# Side-chain swaps in a nanobody against a Bacteroidales single-stranded DNA-binding protein

The target is a single-stranded DNA-binding protein from Bacteroidales, or possibly one domain of it. The site consists mainly of strands and an adjoining loop, with nonpolar and charged side chains close together. All structures and outcomes here are computational predictions, and none comes from an assay.

Target sequence: MPSINKVILLGHVGKEPDIRYVDQGVCVAQVRLATNEPGYTLANGTQVPERTEWHNVIFWRKLAETVEKYVHTGDAIYVEGKIQSRSYDDKQGITRYITEIWAEDLKLFSSKKDTAPTNG

Starting nanobody: EVQLVESGGGLVQAGGSLRLFCAASGFPVSRSDMAWLRQAPGKRREWVALILRSGLALYADSVKDRFTISRDNAKNTVSLQMNSLKPEDTAIYFCARFSKGGGPLWGQGTQVTVSS

Numbering is sequential along each chain and follows no antibody scheme. At the start, the binder's Leu37, Trp47 and Phe98 gather around target Phe109, while its Leu50 and Leu52 rest on target Tyr78. Binder Asp33 forms a salt bridge with target Lys107, and binder Arg44 with target Asp75. Each round makes swaps in the current lead, the best binder so far, and is judged against it.

## Leu50Thr and Leu58Thr

Modeling suggests that, upon Leu50Thr and Leu58Thr, the binder loses much of its affinity. In CDR2, Leu50 lies against target Tyr78, and Leu58 grazes target Ile8 and Tyr78. Threonine is shorter and more polar, so it may cover this patch poorly, though the variant has no reliable pose to confirm that.

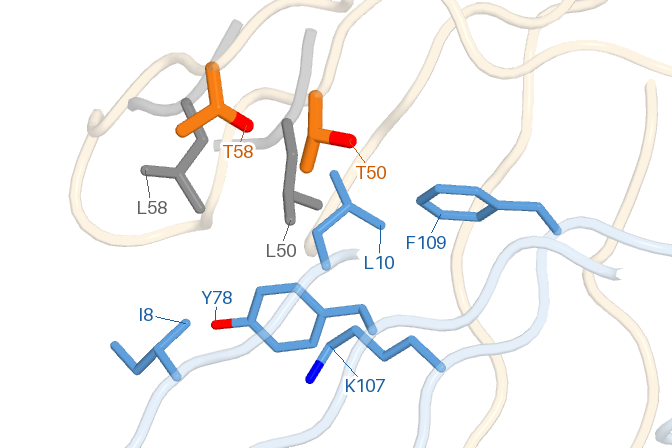
Leu50Thr and Leu58Thr near target Ile8 and Tyr78, with old side chains gray, new ones orange and target residues blue. Dashes in these pictures mark polar contacts in a single prediction; the discussion ignores those that don't recur across predictions.

## Leu50Val and Pro104Tyr

The Leu50Val and Pro104Tyr pair is predicted to reduce affinity. Valine stays nonpolar but has less reach toward target Tyr78. In CDR3, tyrosine replaces a rigid proline that just brushes target Leu108. The variant cannot be placed with confidence, and either swap could be responsible.

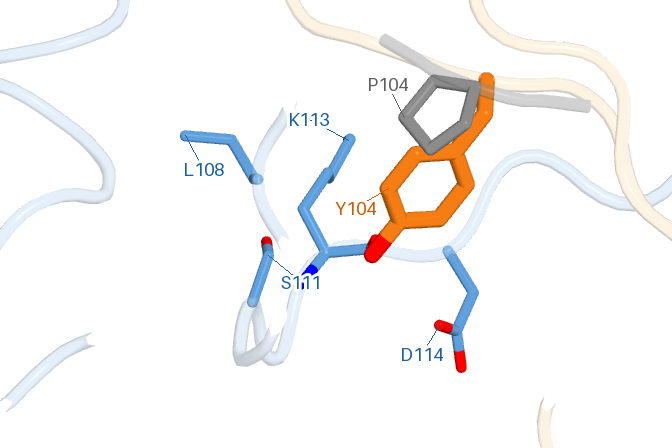
Pro104Tyr with target Leu108, Ser111, Lys113 and Asp114.

## Leu50Ile, Leu52Phe and Phe98Ser

With Leu50Ile, Leu52Phe and Phe98Ser, predicted target engagement falls far below that of the current lead. The CDR2 swaps reshape the side chains on target Tyr78, while serine removes the CDR3 ring that lies against target Lys107 and Phe109. Losing that nonpolar surface is a plausible cause, but no dependable pose emerges.

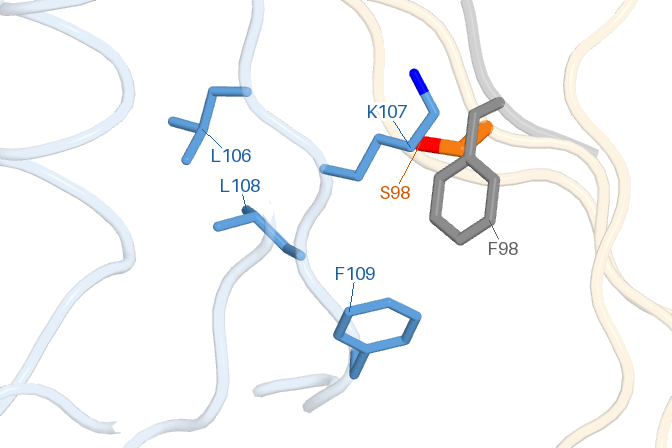
Phe98Ser, laid onto the earlier design's pose, with target Lys107 and Phe109.

## Asp33Ile, Leu50Thr and Phe98Asn

Upon Asp33Ile, Leu50Thr and Phe98Asn, the modeled binder loses a great deal of affinity. Isoleucine cannot keep the salt bridge from CDR1 to target Lys107, and polar side chains replace those facing target Tyr78 and Phe109. The pose is uncertain, and the costs cannot be separated.

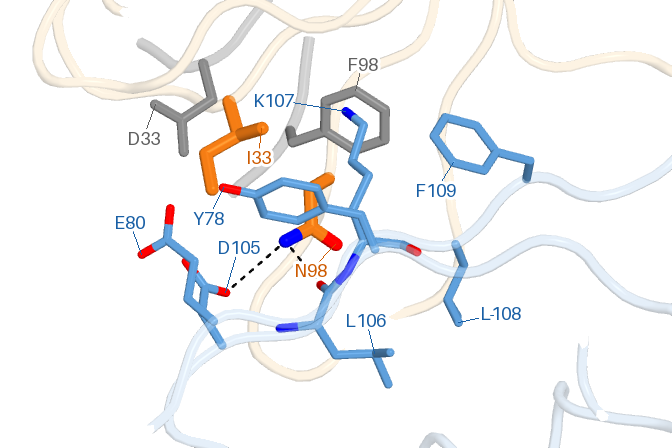
Phe98Asn and Asp33Ile with target Tyr78, Lys107 and Phe109.

## Leu56Val and Lys100Tyr

The Leu56Val and Lys100Tyr swaps are predicted to be roughly neutral for affinity. Position 56 in CDR2 gives up a faint touch on target Ile8. In CDR3, where lysine skims target Glu104 and Asp105, tyrosine hydrogen-bonds to the Glu104 backbone and leans on Asp105. Binder Leu58 also settles onto target Leu10 and Tyr78. The added contacts bring no clear benefit, so the starting design remains the current lead.

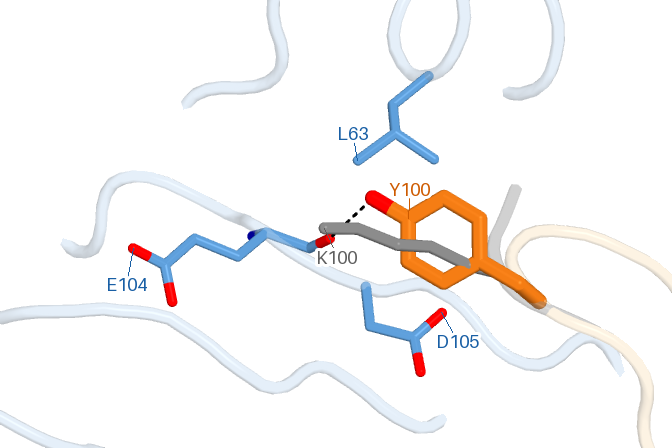
Lys100Tyr with target Leu63, Glu104 and Asp105.

## Phe98Asp and Pro104Leu

For Phe98Asp with Pro104Leu, computed engagement is sharply reduced, and the binder finds no convincing pose. Aspartate might seem a partner for target Lys107, but it also puts a charge beside target Phe109, where shedding water is probably costly. Leucine at 104 may additionally loosen CDR3.

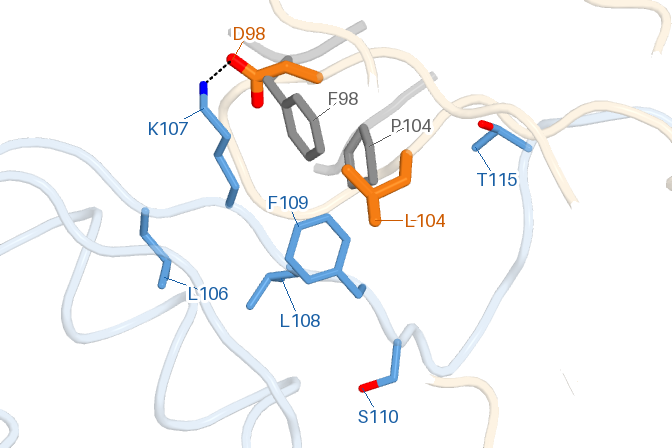
Phe98Asp and Pro104Leu with target Lys107, Leu108 and Phe109.

## Phe98Tyr and Pro104Asp

Modeling suggests that Phe98Tyr and Pro104Asp together cost the binder much of its affinity. Tyrosine keeps the ring facing target Lys107 and Phe109 but adds a hydroxyl, while aspartate brings charge near target Leu108. Both add polarity beside nonpolar groups, a possible explanation that the unresolved pose leaves open.

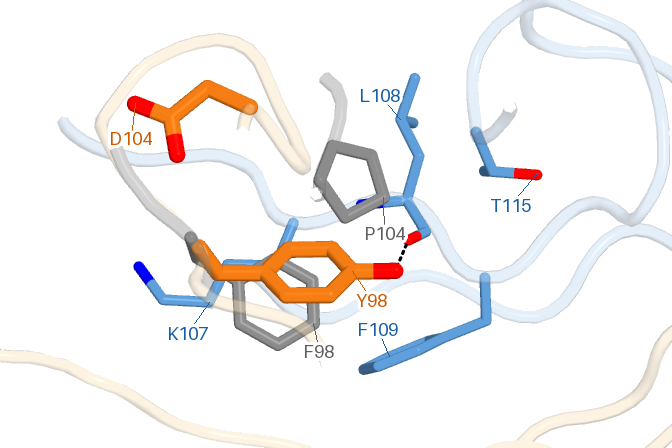
Phe98Tyr and Pro104Asp with target Lys107, Leu108 and Phe109.

## Ala35Met

The Ala35Met swap is predicted to reduce affinity. This CDR1 alanine has no lasting contact with the target, and the methionine variant has no trustworthy pose, so contacts do not explain the loss. A longer side chain may fit poorly among the neighbors it has in this design.

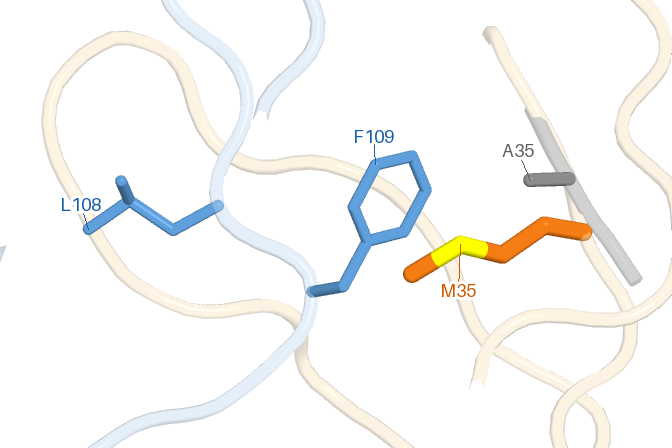
Ala35Met with target Leu108 and Phe109.

## Gly103Arg

With Gly103Arg, predicted engagement improves, and the variant becomes the current lead. The CDR3 glycine makes no consistent contact, whereas arginine lies against target Tyr70 and hydrogen-bonds to it. The pose shifts, and binder Gly102 gains a backbone-to-backbone hydrogen bond with target Leu108. Arginine's length and flat, polar tip probably suit the tyrosine and extend the interface onto a target helix.

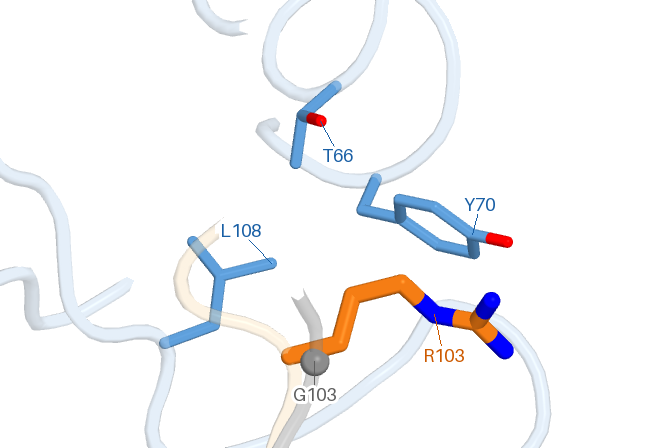
Gly103Arg with target Thr66, Tyr70 and Leu108.

## Asp33Leu, Phe98Tyr and Arg103Phe

Upon Asp33Leu, Phe98Tyr and Arg103Phe, the binder is modeled to lose affinity heavily. In a shifted pose, Leu33 rests on target Tyr78, and Phe103 on target Tyr70, Leu108 and Lys112. Tyr98 keeps the old packing, adds target Leu108 and hydrogen-bonds to its backbone. The backbone of binder Ser99 also bonds to target Lys107.

However, the salt bridge to target Lys107 and the hydrogen bond to target Tyr70 are gone, and binder Leu50 leaves Lys107. These losses may outweigh the broader packing.

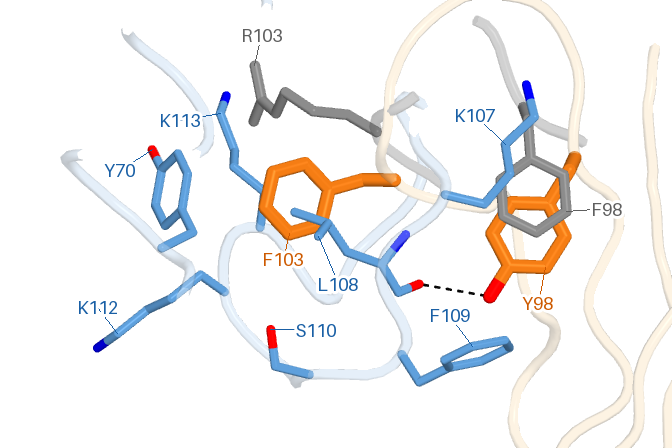
Arg103Phe and Phe98Tyr with target Tyr70, Leu108, Phe109 and Lys112.

## Leu58Phe and Ser99Phe

The Leu58Phe and Ser99Phe pair is predicted to enhance affinity, and both swaps pass into the current lead. Position 58 trades contact with target Tyr78 for contact with target Ile8, a nonpolar partner suited to a phenyl ring. Position 99 in CDR3 has no stable target contact before or after. It could influence loop shape, so the gain cannot be assigned to Phe58 alone.

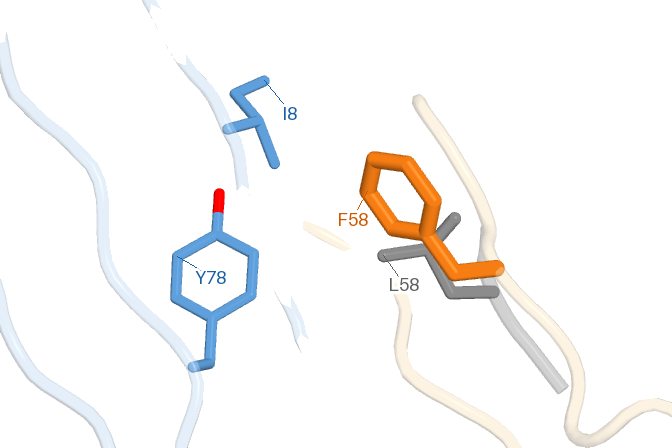
Leu58Phe with target Ile8 and Tyr78.

## Ala35Met, Leu52Lys and Phe98Leu

For Ala35Met, Leu52Lys and Phe98Leu, computed engagement rises, and all three are carried forward. Met35 presses on target Phe109, which alanine hardly reaches. Lys52 keeps the packing on target Tyr78, hydrogen-bonds to it and forms a salt bridge with target Glu80, despite the like charge of target Lys107 nearby. Leu98 preserves contact with target Lys107 and Phe109.

As the pose shifts, binder Lys100 meets target Asp105, and the backbone of binder Gly101 hydrogen-bonds to target Thr66 and the target Leu106 backbone. Binder Asp33 and Leu50 stop packing against target Lys107, and binder Gly102 loses its bond to target Leu108.

Ala35Met alone lowered predicted affinity in the starting design. The smaller Leu98 may make room for it here, or the other swaps may offset its cost.

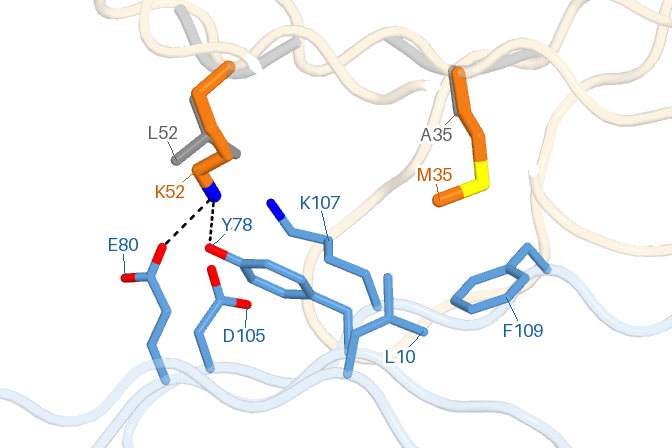
Leu52Lys and Ala35Met with target Tyr78, Glu80, Lys107 and Phe109.

## Asp33Asn, Phe58Tyr and Pro104Val

Modeling suggests that, upon Asp33Asn, Phe58Tyr and Pro104Val, affinity drops steeply. Asparagine removes a like-charge encounter with target Asp105 but also the salt bridge to target Lys107. Tyrosine adds a hydroxyl near target Ile8, and valine replaces a proline that now sits against target Leu108 and Phe109. Without a reliable pose, the cause stays uncertain.

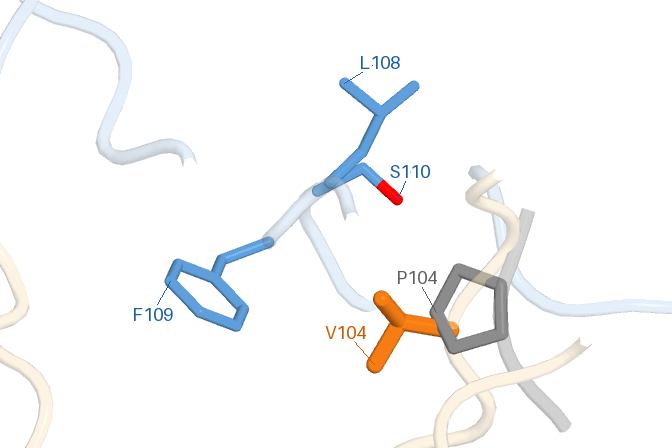
Pro104Val with target Leu108, Phe109 and Ser110.

## Asp33Glu, Gly102Met and Pro104Tyr

The Asp33Glu, Gly102Met and Pro104Tyr swaps are predicted to reduce affinity greatly, and the binder's placement becomes doubtful. Glutamate keeps the charge that pairs with target Lys107 but changes its reach. Methionine and tyrosine add bulk where CDR3 runs past target Thr66, Leu108 and Phe109, possibly disrupting a turn that relies on glycine and proline.

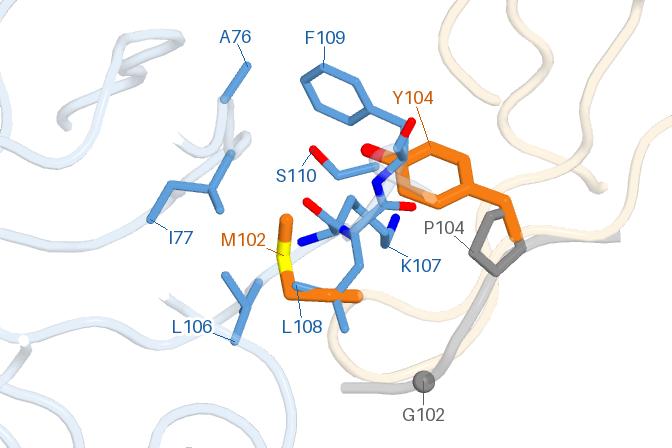
Pro104Tyr and Gly102Met, laid onto the earlier design's pose, with target Leu108 and Phe109.

## Lys52Asn

With Lys52Asn, predicted engagement is reduced. Asparagine keeps the hydrogen bond to target Tyr78 but loses the packing on its ring and the salt bridge to target Glu80. Removing the like charge near target Lys107 does not compensate, nor does binder Asp33 packing on that residue again. This isolated swap suggests that lysine's length and charge matter beyond the hydrogen bond.

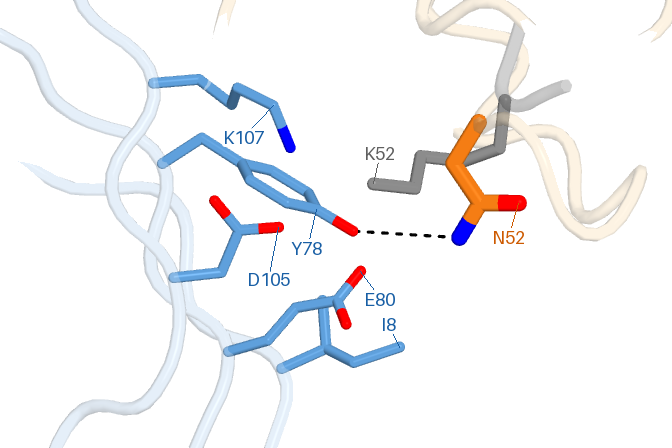
Lys52Asn with target Tyr78, Glu80 and Lys107.

## Phe99Trp and Arg103Phe

Upon Phe99Trp and Arg103Phe, the modeled binder loses much of its affinity and has no well-defined pose. Phe99 only skims target Leu106, Lys107 and Leu108, so there may be no pocket for a larger ring. Phenylalanine at 103 could still meet target Tyr70 but lacks arginine's charge and flexibility.

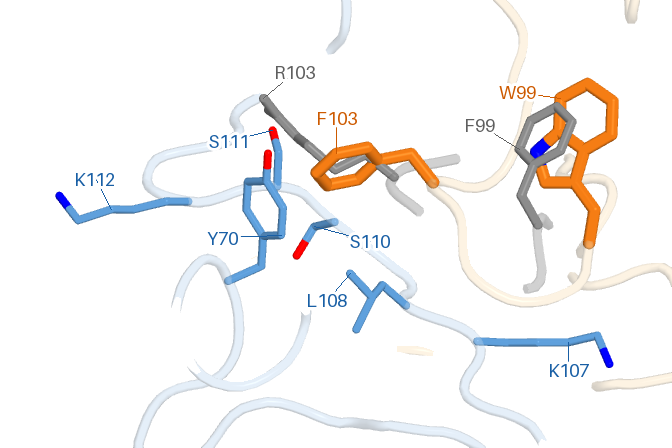
Arg103Phe and Phe99Trp with target Tyr70, Lys107 and Leu108.

## Asp33Glu, Phe99Ser and Arg103Gln

The Asp33Glu, Phe99Ser and Arg103Gln swaps are predicted to weaken binding markedly. They lengthen the acid facing target Lys107, restore the original serine and put a shorter, neutral side chain opposite target Tyr70. No credible pose is available to tell their effects apart.

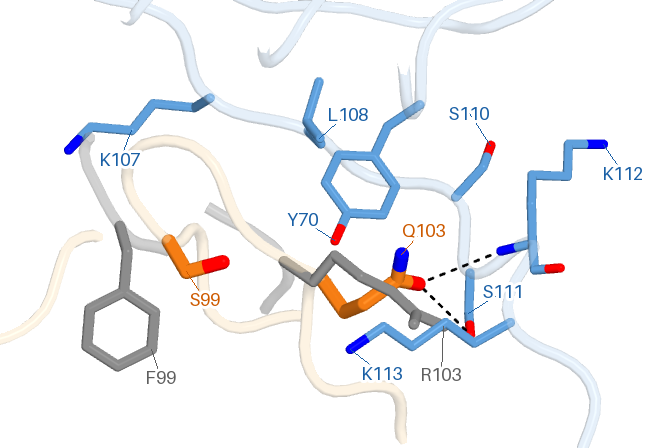
Arg103Gln and Phe99Ser with target Tyr70, Lys107 and Leu108.

## The resulting design

The best design carries Ala35Met, Leu52Lys, Leu58Phe, Phe98Leu, Ser99Phe and Gly103Arg. It is predicted to bind far better than the start, with a confidently modeled interface.

Final nanobody: EVQLVESGGGLVQAGGSLRLFCAASGFPVSRSDMMWLRQAPGKRREWVALIKRSGLAFYADSVKDRFTISRDNAKNTVSLQMNSLKPEDTAIYFCARLFKGGRPLWGQGTQVTVSS

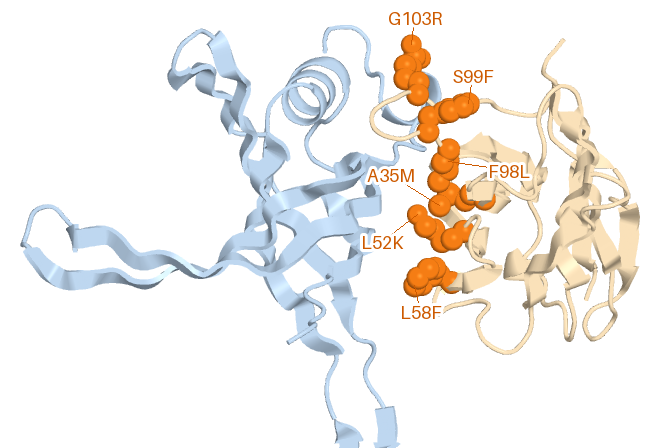
The whole final complex, with the target pale blue, the binder pale orange and side chains that differ from the start as orange spheres.

## What this target wants from a binder

The predictions favor a nonpolar cradle for target Phe109, formed here by binder Met35, Leu37, Trp47, Leu98, Pro104 and Trp106. Beside it, they favor binder Leu50 on target Tyr78 and binder Phe58 on target Ile8.

Around this core, they favor matched charges: binder Asp33 with target Lys107, binder Arg44 with target Asp75, and binder Lys52 reaching along target Tyr78 to Glu80. In CDR3, Arg103 covers target Tyr70, and the Gly101 backbone bonds to target Thr66 and Leu106. The clearest evidence is for long, basic side chains at binder positions 52 and 103, each tested by a lone swap.

The predictions argue against polar residues at binder position 98, β-branched residues at 50, and replacing Asp33, Pro104 or Arg103, although those losses all come from combined swaps. They also caution against adding Met35 in isolation, or trading polar pairings for extra packing.